Engineer: The target is a CsbD-like domain-containing protein, with this sequence: MNNDIAAGKWKQMVGKAKTAWGELTDDELTKAEGRADKLAGLIQERYGKTREQAELEVRRFFDSNRDF

The starting design is a 93-residue minibinder: PSEEELKRRERRAQRRVRRLLRQLKRDLERVERMEHPTKRQLYNLMVAGMPIQIIIQANRISEDLKNEAYHVMGKVLDEVPKRMGEIDRRANQ

Co-folded model of the target and the binder:
Amino acid sequence: MNNDIAAGKWKQMVGKAKTAWGELTDDELTKAEGRADKLAGLIQERYGKTREQAELEVRRFFDSNRDF
Amino acid sequence: PSEEELKRRERRAQRRVRRLLRQLKRDLERVERMEHPTKRQLYNLMVAGMPIQIIIQANRISEDLKNEAYHVMGKVLDEVPKRMGEIDRRANQ
């Protein structure tokens, strides 16, 4: 994939994540450090969801954005 | 913040990008070699790209490091949809 296209797609991905989880700060999103379970844990904490619900949201987010 | 503090923050940001990118490269290479990566492994690749992108947007990062990062992150955008599609097709058989 072209680097300029990749940069644009990743910018859009981060923007969509911030829209989906507006209570998470940039610092919190970087704390996940490549771990989907940590991202789910942050969603669970900030939104008061069960672990299962938070994990489902992470899966649905990336399934919805995989053909970017 | 002082000019020296800003320079320290920028150097720290570039070290964070390099560390995160090394981990992403290792995880991507592992997935590329697997016949049957899990959905969790594929989600982890996507999650790993987000902090790299956030740091690049918020800091001055050298052009060489940005080019290296987007080369790898672009490969993630090619690999994850391909492997997710393989998993989905197997699940429907």
């Amino acid at each position: 994939m072209n680097n300029d296209i990749a940069a644009g797609k990743w910018k859009q991905m981060v923007g969509k994540a911030k829209t989906a989880w507006g209570e998470l700060t940039d610092d919190e999103l970087t704390k996940a450090e490549g771990r989907a379970d940590k991202l789910a844990g942050l969603i669970q904490e900030r939104y008061g969801k069960t672990r299962e619900q938070a994990e489902l949201e992470v899966r649905r987010f990336f399934d919805s954005n995989r053909d970017f | 913040p002082s000019e020296e503090e800003l320079k320290r923050r920028e150097r720290r940001a570039q070290r964070r990008v390099r560390r995160l990118l090394r981990q992403l490269k290792r995880d991507l290479e592992r997935v590329e070699r697997m016949e049957h990566p899990t959905k969790r492994q594929l989600y982890n690749l996507m999650v790993a790209g987000m902090p790299i992108q956030i740091i690049i947007q918020a800091n001055r990062i050298s052009e060489d490091l940005k080019n290296e990062a987007y080369h790898v992150m672009g490969k993630v955008l090619d690999e994850v949809p391909k492997r997710m599609g393989e998993i989905d097709r197997r699940a429907n058989q």

How does it sit?

Analyst: Every structure and binding outcome here is predicted by computation rather than measured. The binder's helix 2 lies against target W10, V14, T30, F62 and the stretch from G34 to A36. Helix 3 meets the target's N-terminal residues and W10, then reaches R66. Helix 1 contributes a salt bridge from binder R19 to target E33.

Engineer: What does L to Y at position 77 do?

Analyst: It is predicted to leave binding about the same. On helix 3, tyrosine covers target M1, K9 and W10 just as leucine does, so the site appears to have room for a ring without rewarding it. The starting design remains the parent sequence.

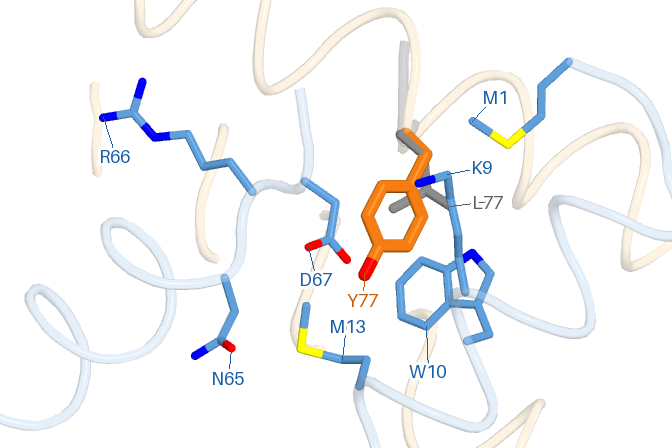
L to Y at position 77 near target M1, K9 and W10, with the old side chain gray, the new one orange and target residues blue. In every panel, a dashed line is a polar contact in that particular model; only those that persist from model to model count as bonds in the text.

Engineer: And H to Q at position 71?

Analyst: No real change is expected, so histidine stays. Both residues hydrogen-bond to target N3 through the backbone, which probably makes the side chain secondary.

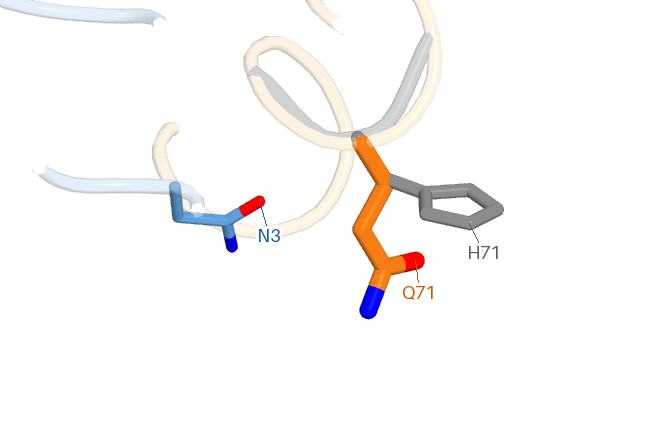
H to Q at position 71, beside target N3.

Engineer: On helix 2, what about M to H at position 46?

Analyst: Predicted binding holds level. Methionine rests against target W10, M13 and F62, while histidine keeps M13 and F62 and trades W10 for R66. The exchange seems even and is not carried forward.

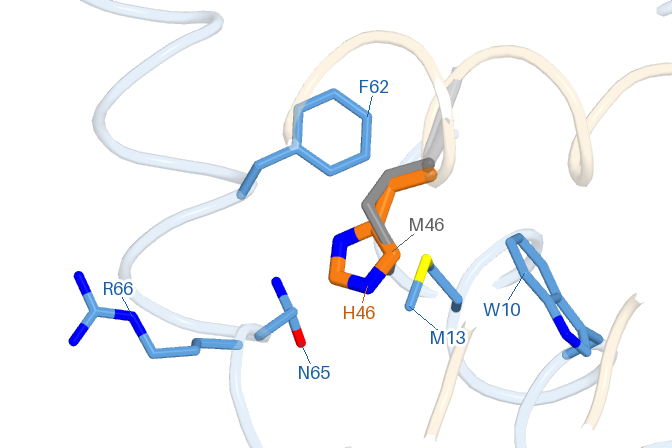
M to H at position 46, among target W10, M13, F62 and R66.

Engineer: How does R to Q at position 16 fare?

Analyst: It is expected neither to help nor to hurt. This helix 1 arginine only grazes target T30, and glutamine has no lasting contact, so little seems at stake. Arginine stays.

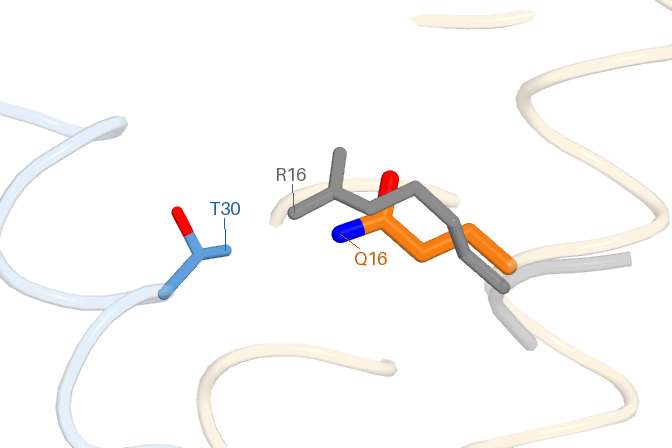
R to Q at position 16, near target T30.

Engineer: What comes of Q to M at position 53?

Analyst: The variant is expected to bind much like the parent sequence, which stands. Either side chain reaches from helix 2 to target W10, K11 and V14. Their similar length may matter more than their different polarity.

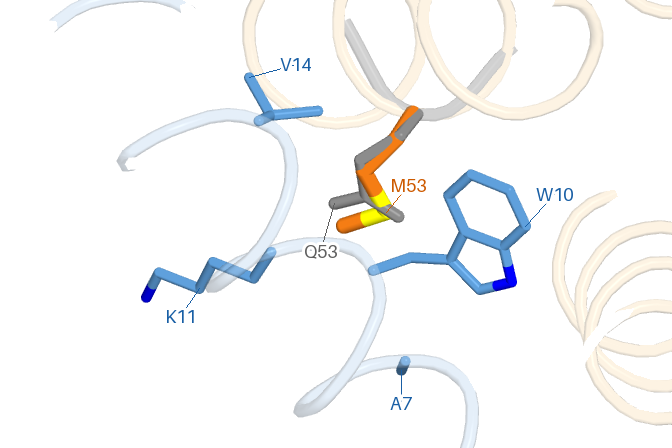
Q to M at position 53, with target W10, K11 and V14.

Engineer: And V to T at position 47?

Analyst: Little difference is predicted, and valine stays. Threonine has nearly the same branched shape and keeps target G34, R35 and A36, touching L39 in place of F62. The salt bridge from binder R19 to target E33 also disappears, at no evident net cost.

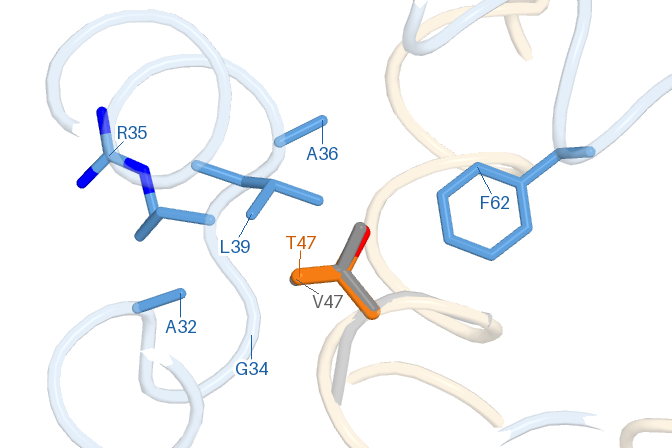
V to T at position 47, with target G34, R35, A36, L39 and F62.

Engineer: What about L to E at position 6?

Analyst: The prediction is essentially unchanged. Neither residue makes steady contact with the target from this end of helix 1, so the new charge presumably has nothing to act on. Leucine stays.

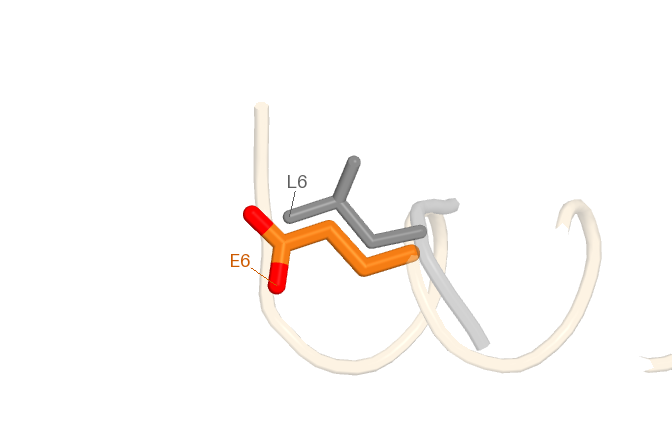
L to E at position 6, with no target residue close enough to draw.

Engineer: What happens with N to Y at position 44?

Analyst: That swap is predicted to weaken binding and is dropped. The helix 2 asparagine hydrogen-bonds to the backbone of target A36, whereas tyrosine merely leans on that residue. Losing the bond is a likely cause, though binder K39 also ends up near target R66, bringing like charges together.

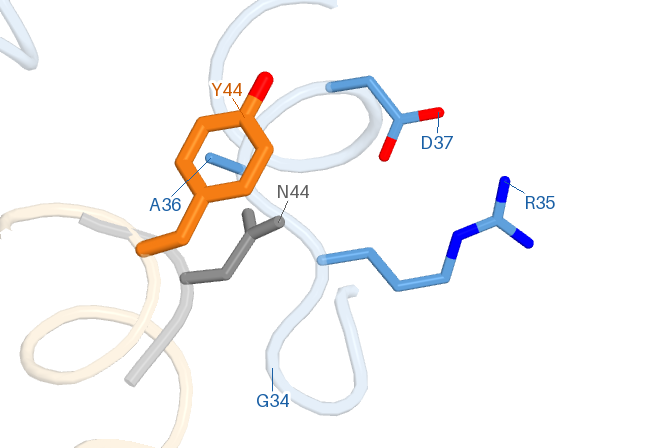
N to Y at position 44, by target G34 through D37.

Engineer: And M to F at position 84?

Analyst: This variant is expected to be a stronger binder, and it becomes the parent sequence. Both residues sit on helix 3 against target R66, and a flat ring can stack on arginine. Other contacts shift too: binder M50 gains target M13, binder L77 gains target A6, and binder M46 leaves target W10 and M13 for R66. The benefit could come from that wider resettling.

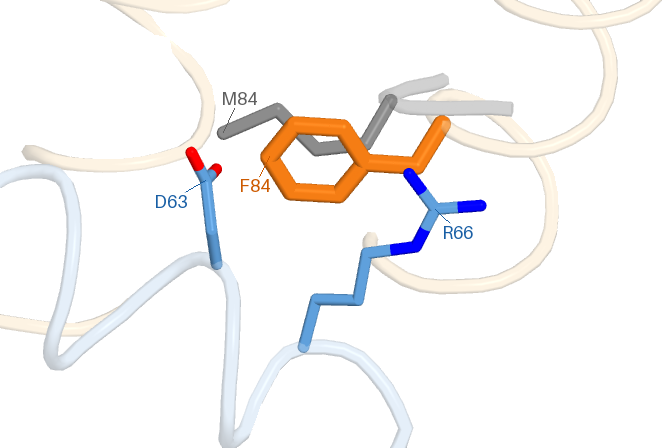
M to F at position 84, with target D63 and R66.

Engineer: With F84 in place, what does P to Q at position 81 do?

Analyst: It is expected to hurt, so proline stays. In the parent sequence, this helix 3 proline nestles against target D67 and F68, but glutamine retains only F68. Binder L20 also loses target E33, and binder K39 approaches the like-charged target R66. Proline's compact, rigid ring may help seat the helix against the target's tail.

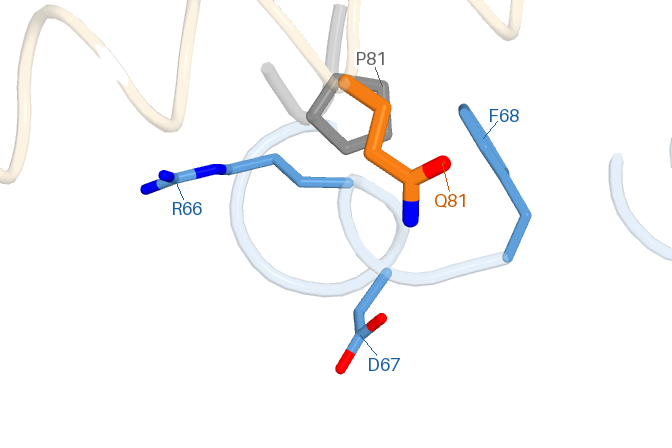
P to Q at position 81, beside target R66, D67 and F68.

Engineer: How about G to L at position 85?

Analyst: Binding is predicted to stay about where it is. Glycine and leucine both just brush target R66, so the extra bulk apparently finds nothing to fill. Glycine stays.

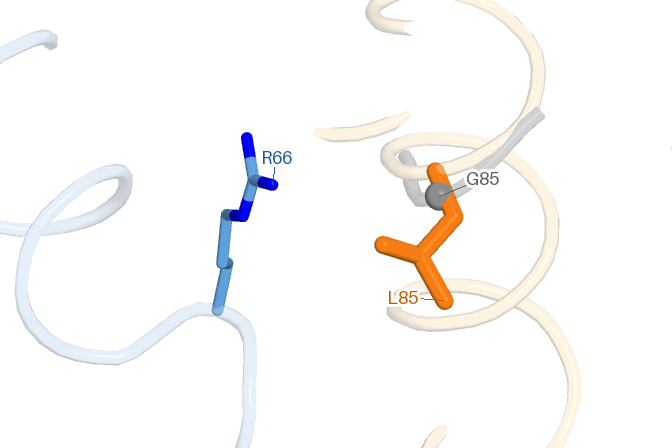
G to L at position 85, near target R66.

Engineer: What about M to R at position 46?

Analyst: It is predicted to weaken binding sharply and is discarded. Methionine now lies against target F62, R66 and F68. Arginine keeps both aromatic contacts and hydrogen-bonds to the backbone of target F62 and N65, but binder V80 loses target F68 and binder P81 loses target D67. Since histidine is tolerated in the starting design, the trouble is plausibly a long, positively charged side chain in a largely hydrophobic spot.

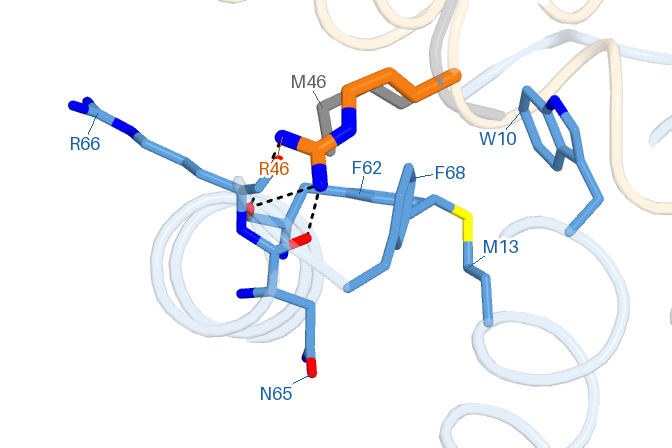
M to R at position 46, among target F62, N65, R66 and F68.

Engineer: And Q to Y at position 57?

Analyst: No appreciable effect is expected, and glutamine stays. It skims target K11 from helix 2, while tyrosine finds no consistent partner, suggesting a position at the rim of the interface.

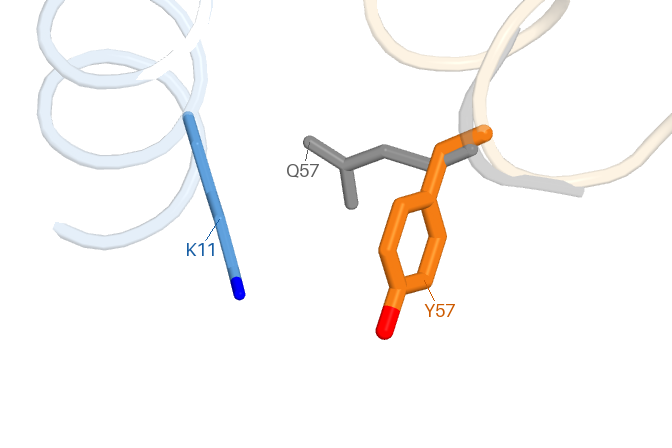
Q to Y at position 57, near target K11.

Engineer: How does N to L at position 44 turn out?

Analyst: The variant is expected to be a much weaker binder, so asparagine stays. Leucine is similar in size and touches target R35 and A36, but cannot supply the hydrogen bond to A36's backbone. Binder V47 also loses target A36, and binder R16 and I54 lose target T30. Greasy contact seems a poor substitute for that polar anchor.

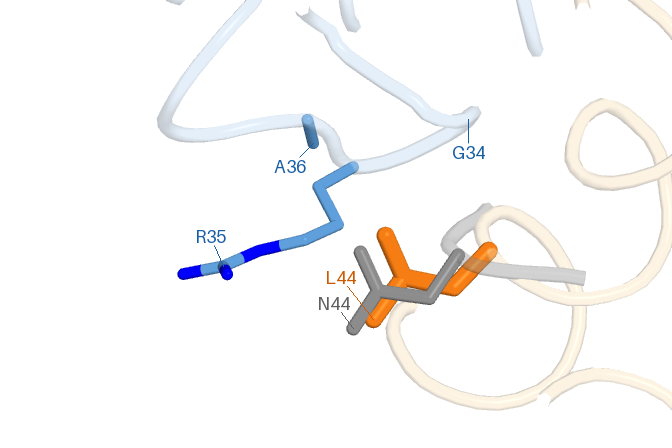
N to L at position 44, with target G34, R35 and A36.

Engineer: What does Y to F at position 70 do?

Analyst: Predicted binding hardly moves. Both rings lie on target N3 and A7 from helix 3, so the hydroxyl looks dispensable. The parent sequence keeps tyrosine.

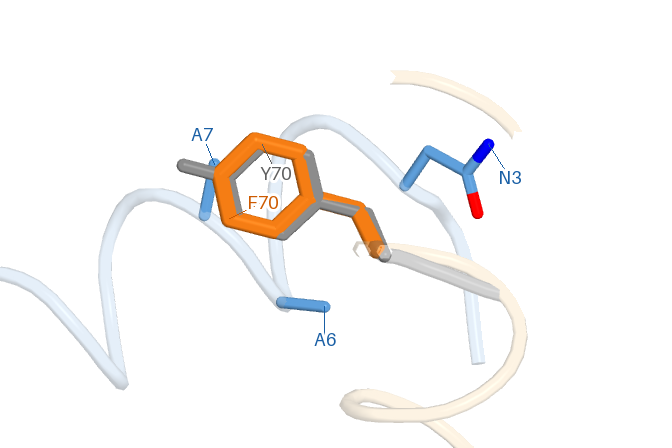
Y to F at position 70, with target N3, A6 and A7.

Engineer: And P to A at position 51?

Analyst: This swap is predicted to strengthen binding and joins F84 in the parent sequence. Alanine touches target T30 as proline does, but restores a backbone NH within helix 2, which may let the helix settle better. Binder K39 gains a salt bridge to target D63, and binder N44 and V47 pick up target G34 and A32, respectively. These gains appear to outweigh losses that include binder D78's hydrogen bond to target M1.

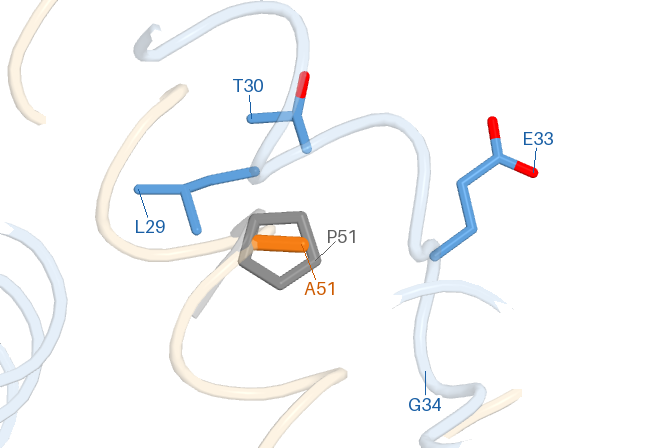
P to A at position 51, with target L29, T30, E33 and G34.

Engineer: On that background, what about N to K at position 44?

Analyst: Lysine is expected to hurt and is not kept. Asparagine rests on target G34 and bonds to the A36 backbone, while lysine only glances off G34. As with tyrosine and leucine, the hydrogen bond is gone, so being polar is apparently not enough without suitable reach and geometry.

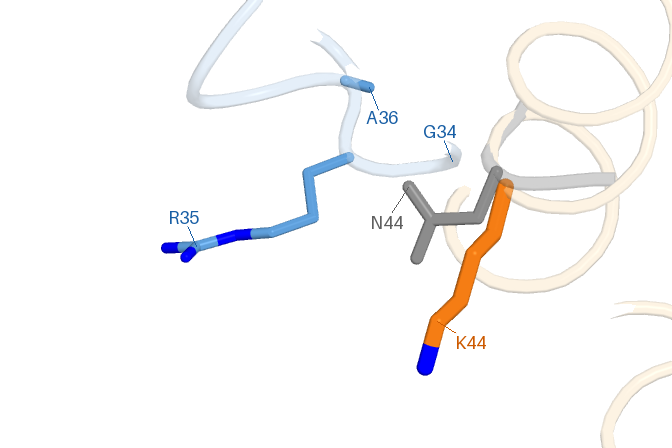
N to K at position 44, by target G34, R35 and A36.

Engineer: What comes of F to S at position 84?

Analyst: The two are predicted to bind about equally, and phenylalanine stays. Serine still touches target R66 and adds a hydrogen bond to it. Binder V80 and P81 lose target F68 and D67, respectively, while binder M46 regains target W10 and M13. An aromatic ring therefore does not seem essential for engaging R66.

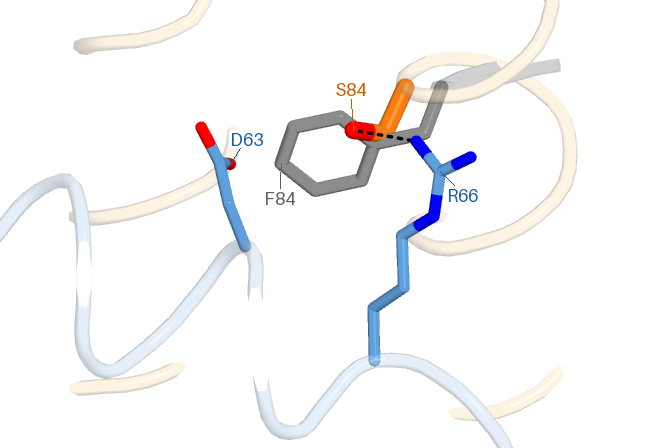
F to S at position 84, with target D63 and R66.

Engineer: And M to L at position 73?

Analyst: It is expected to make no real difference, so methionine stays. Both helix 3 residues lie against target W10 and hydrogen-bond to it through the backbone. Either hydrophobic side chain seems adequate.

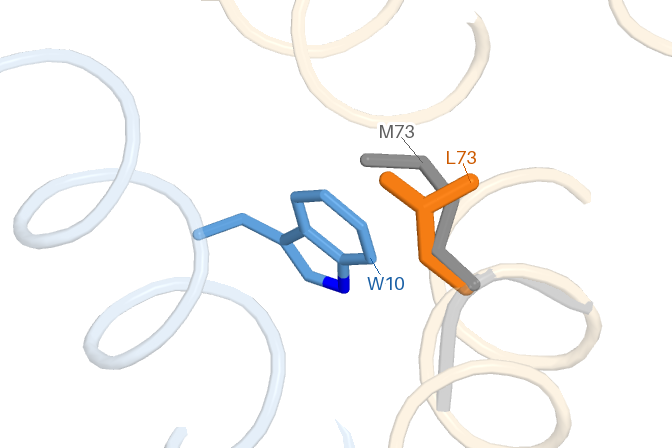
M to L at position 73, against target W10.

Engineer: Which design comes out best overall?

Analyst: The one carrying M to F at position 84 and P to A at position 51. It is expected to be a far stronger binder than the starting design, and its interface is predicted with confidence. Its sequence is: PSEEELKRRERRAQRRVRRLLRQLKRDLERVERMEHPTKRQLYNLMVAGMAIQIIIQANRISEDLKNEAYHVMGKVLDEVPKRFGEIDRRANQ

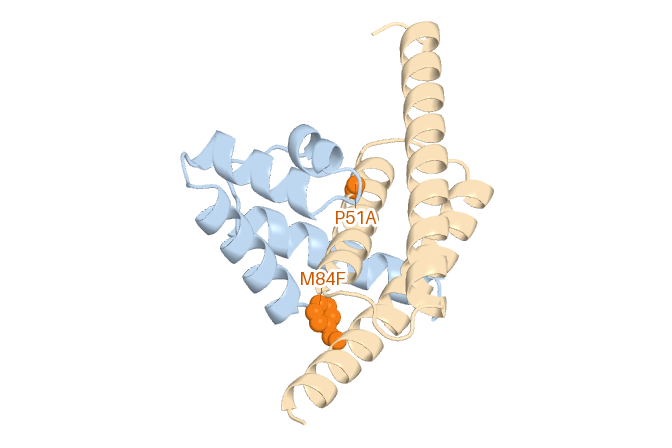
The final complex, with the target pale blue, the binder pale orange and the side chains that differ from the start as orange spheres.

Engineer: So what does this target want from a binder?

Analyst: The predictions favor hydrophobic coverage of target W10, V14, F62 and F68, which comes mainly from binder M46, V47, M50, I54, M73, V76, L77 and V80. Similar side chains are interchangeable at 47, 53, 70 and 73, and position 77 accepts a ring. Around that core, binder R19, K39 and D88 pair with target E33, D63 and R66, respectively, although no swap tests them directly.

The clearest preference is for asparagine at binder position 44, bonded to the backbone of target A36. Position 84 does well with phenylalanine or serine against target R66. Proline depends on its setting: alanine is favored over it at 51, yet it is favored over glutamine at 81, beside the target's tail. The swaps at 6, 16, 57 and 85, on or beyond the rim, offer little. The predictions argue against arginine at 46 and against giving up the hydrogen bond at 44 for a bulkier, greasier or charged side chain.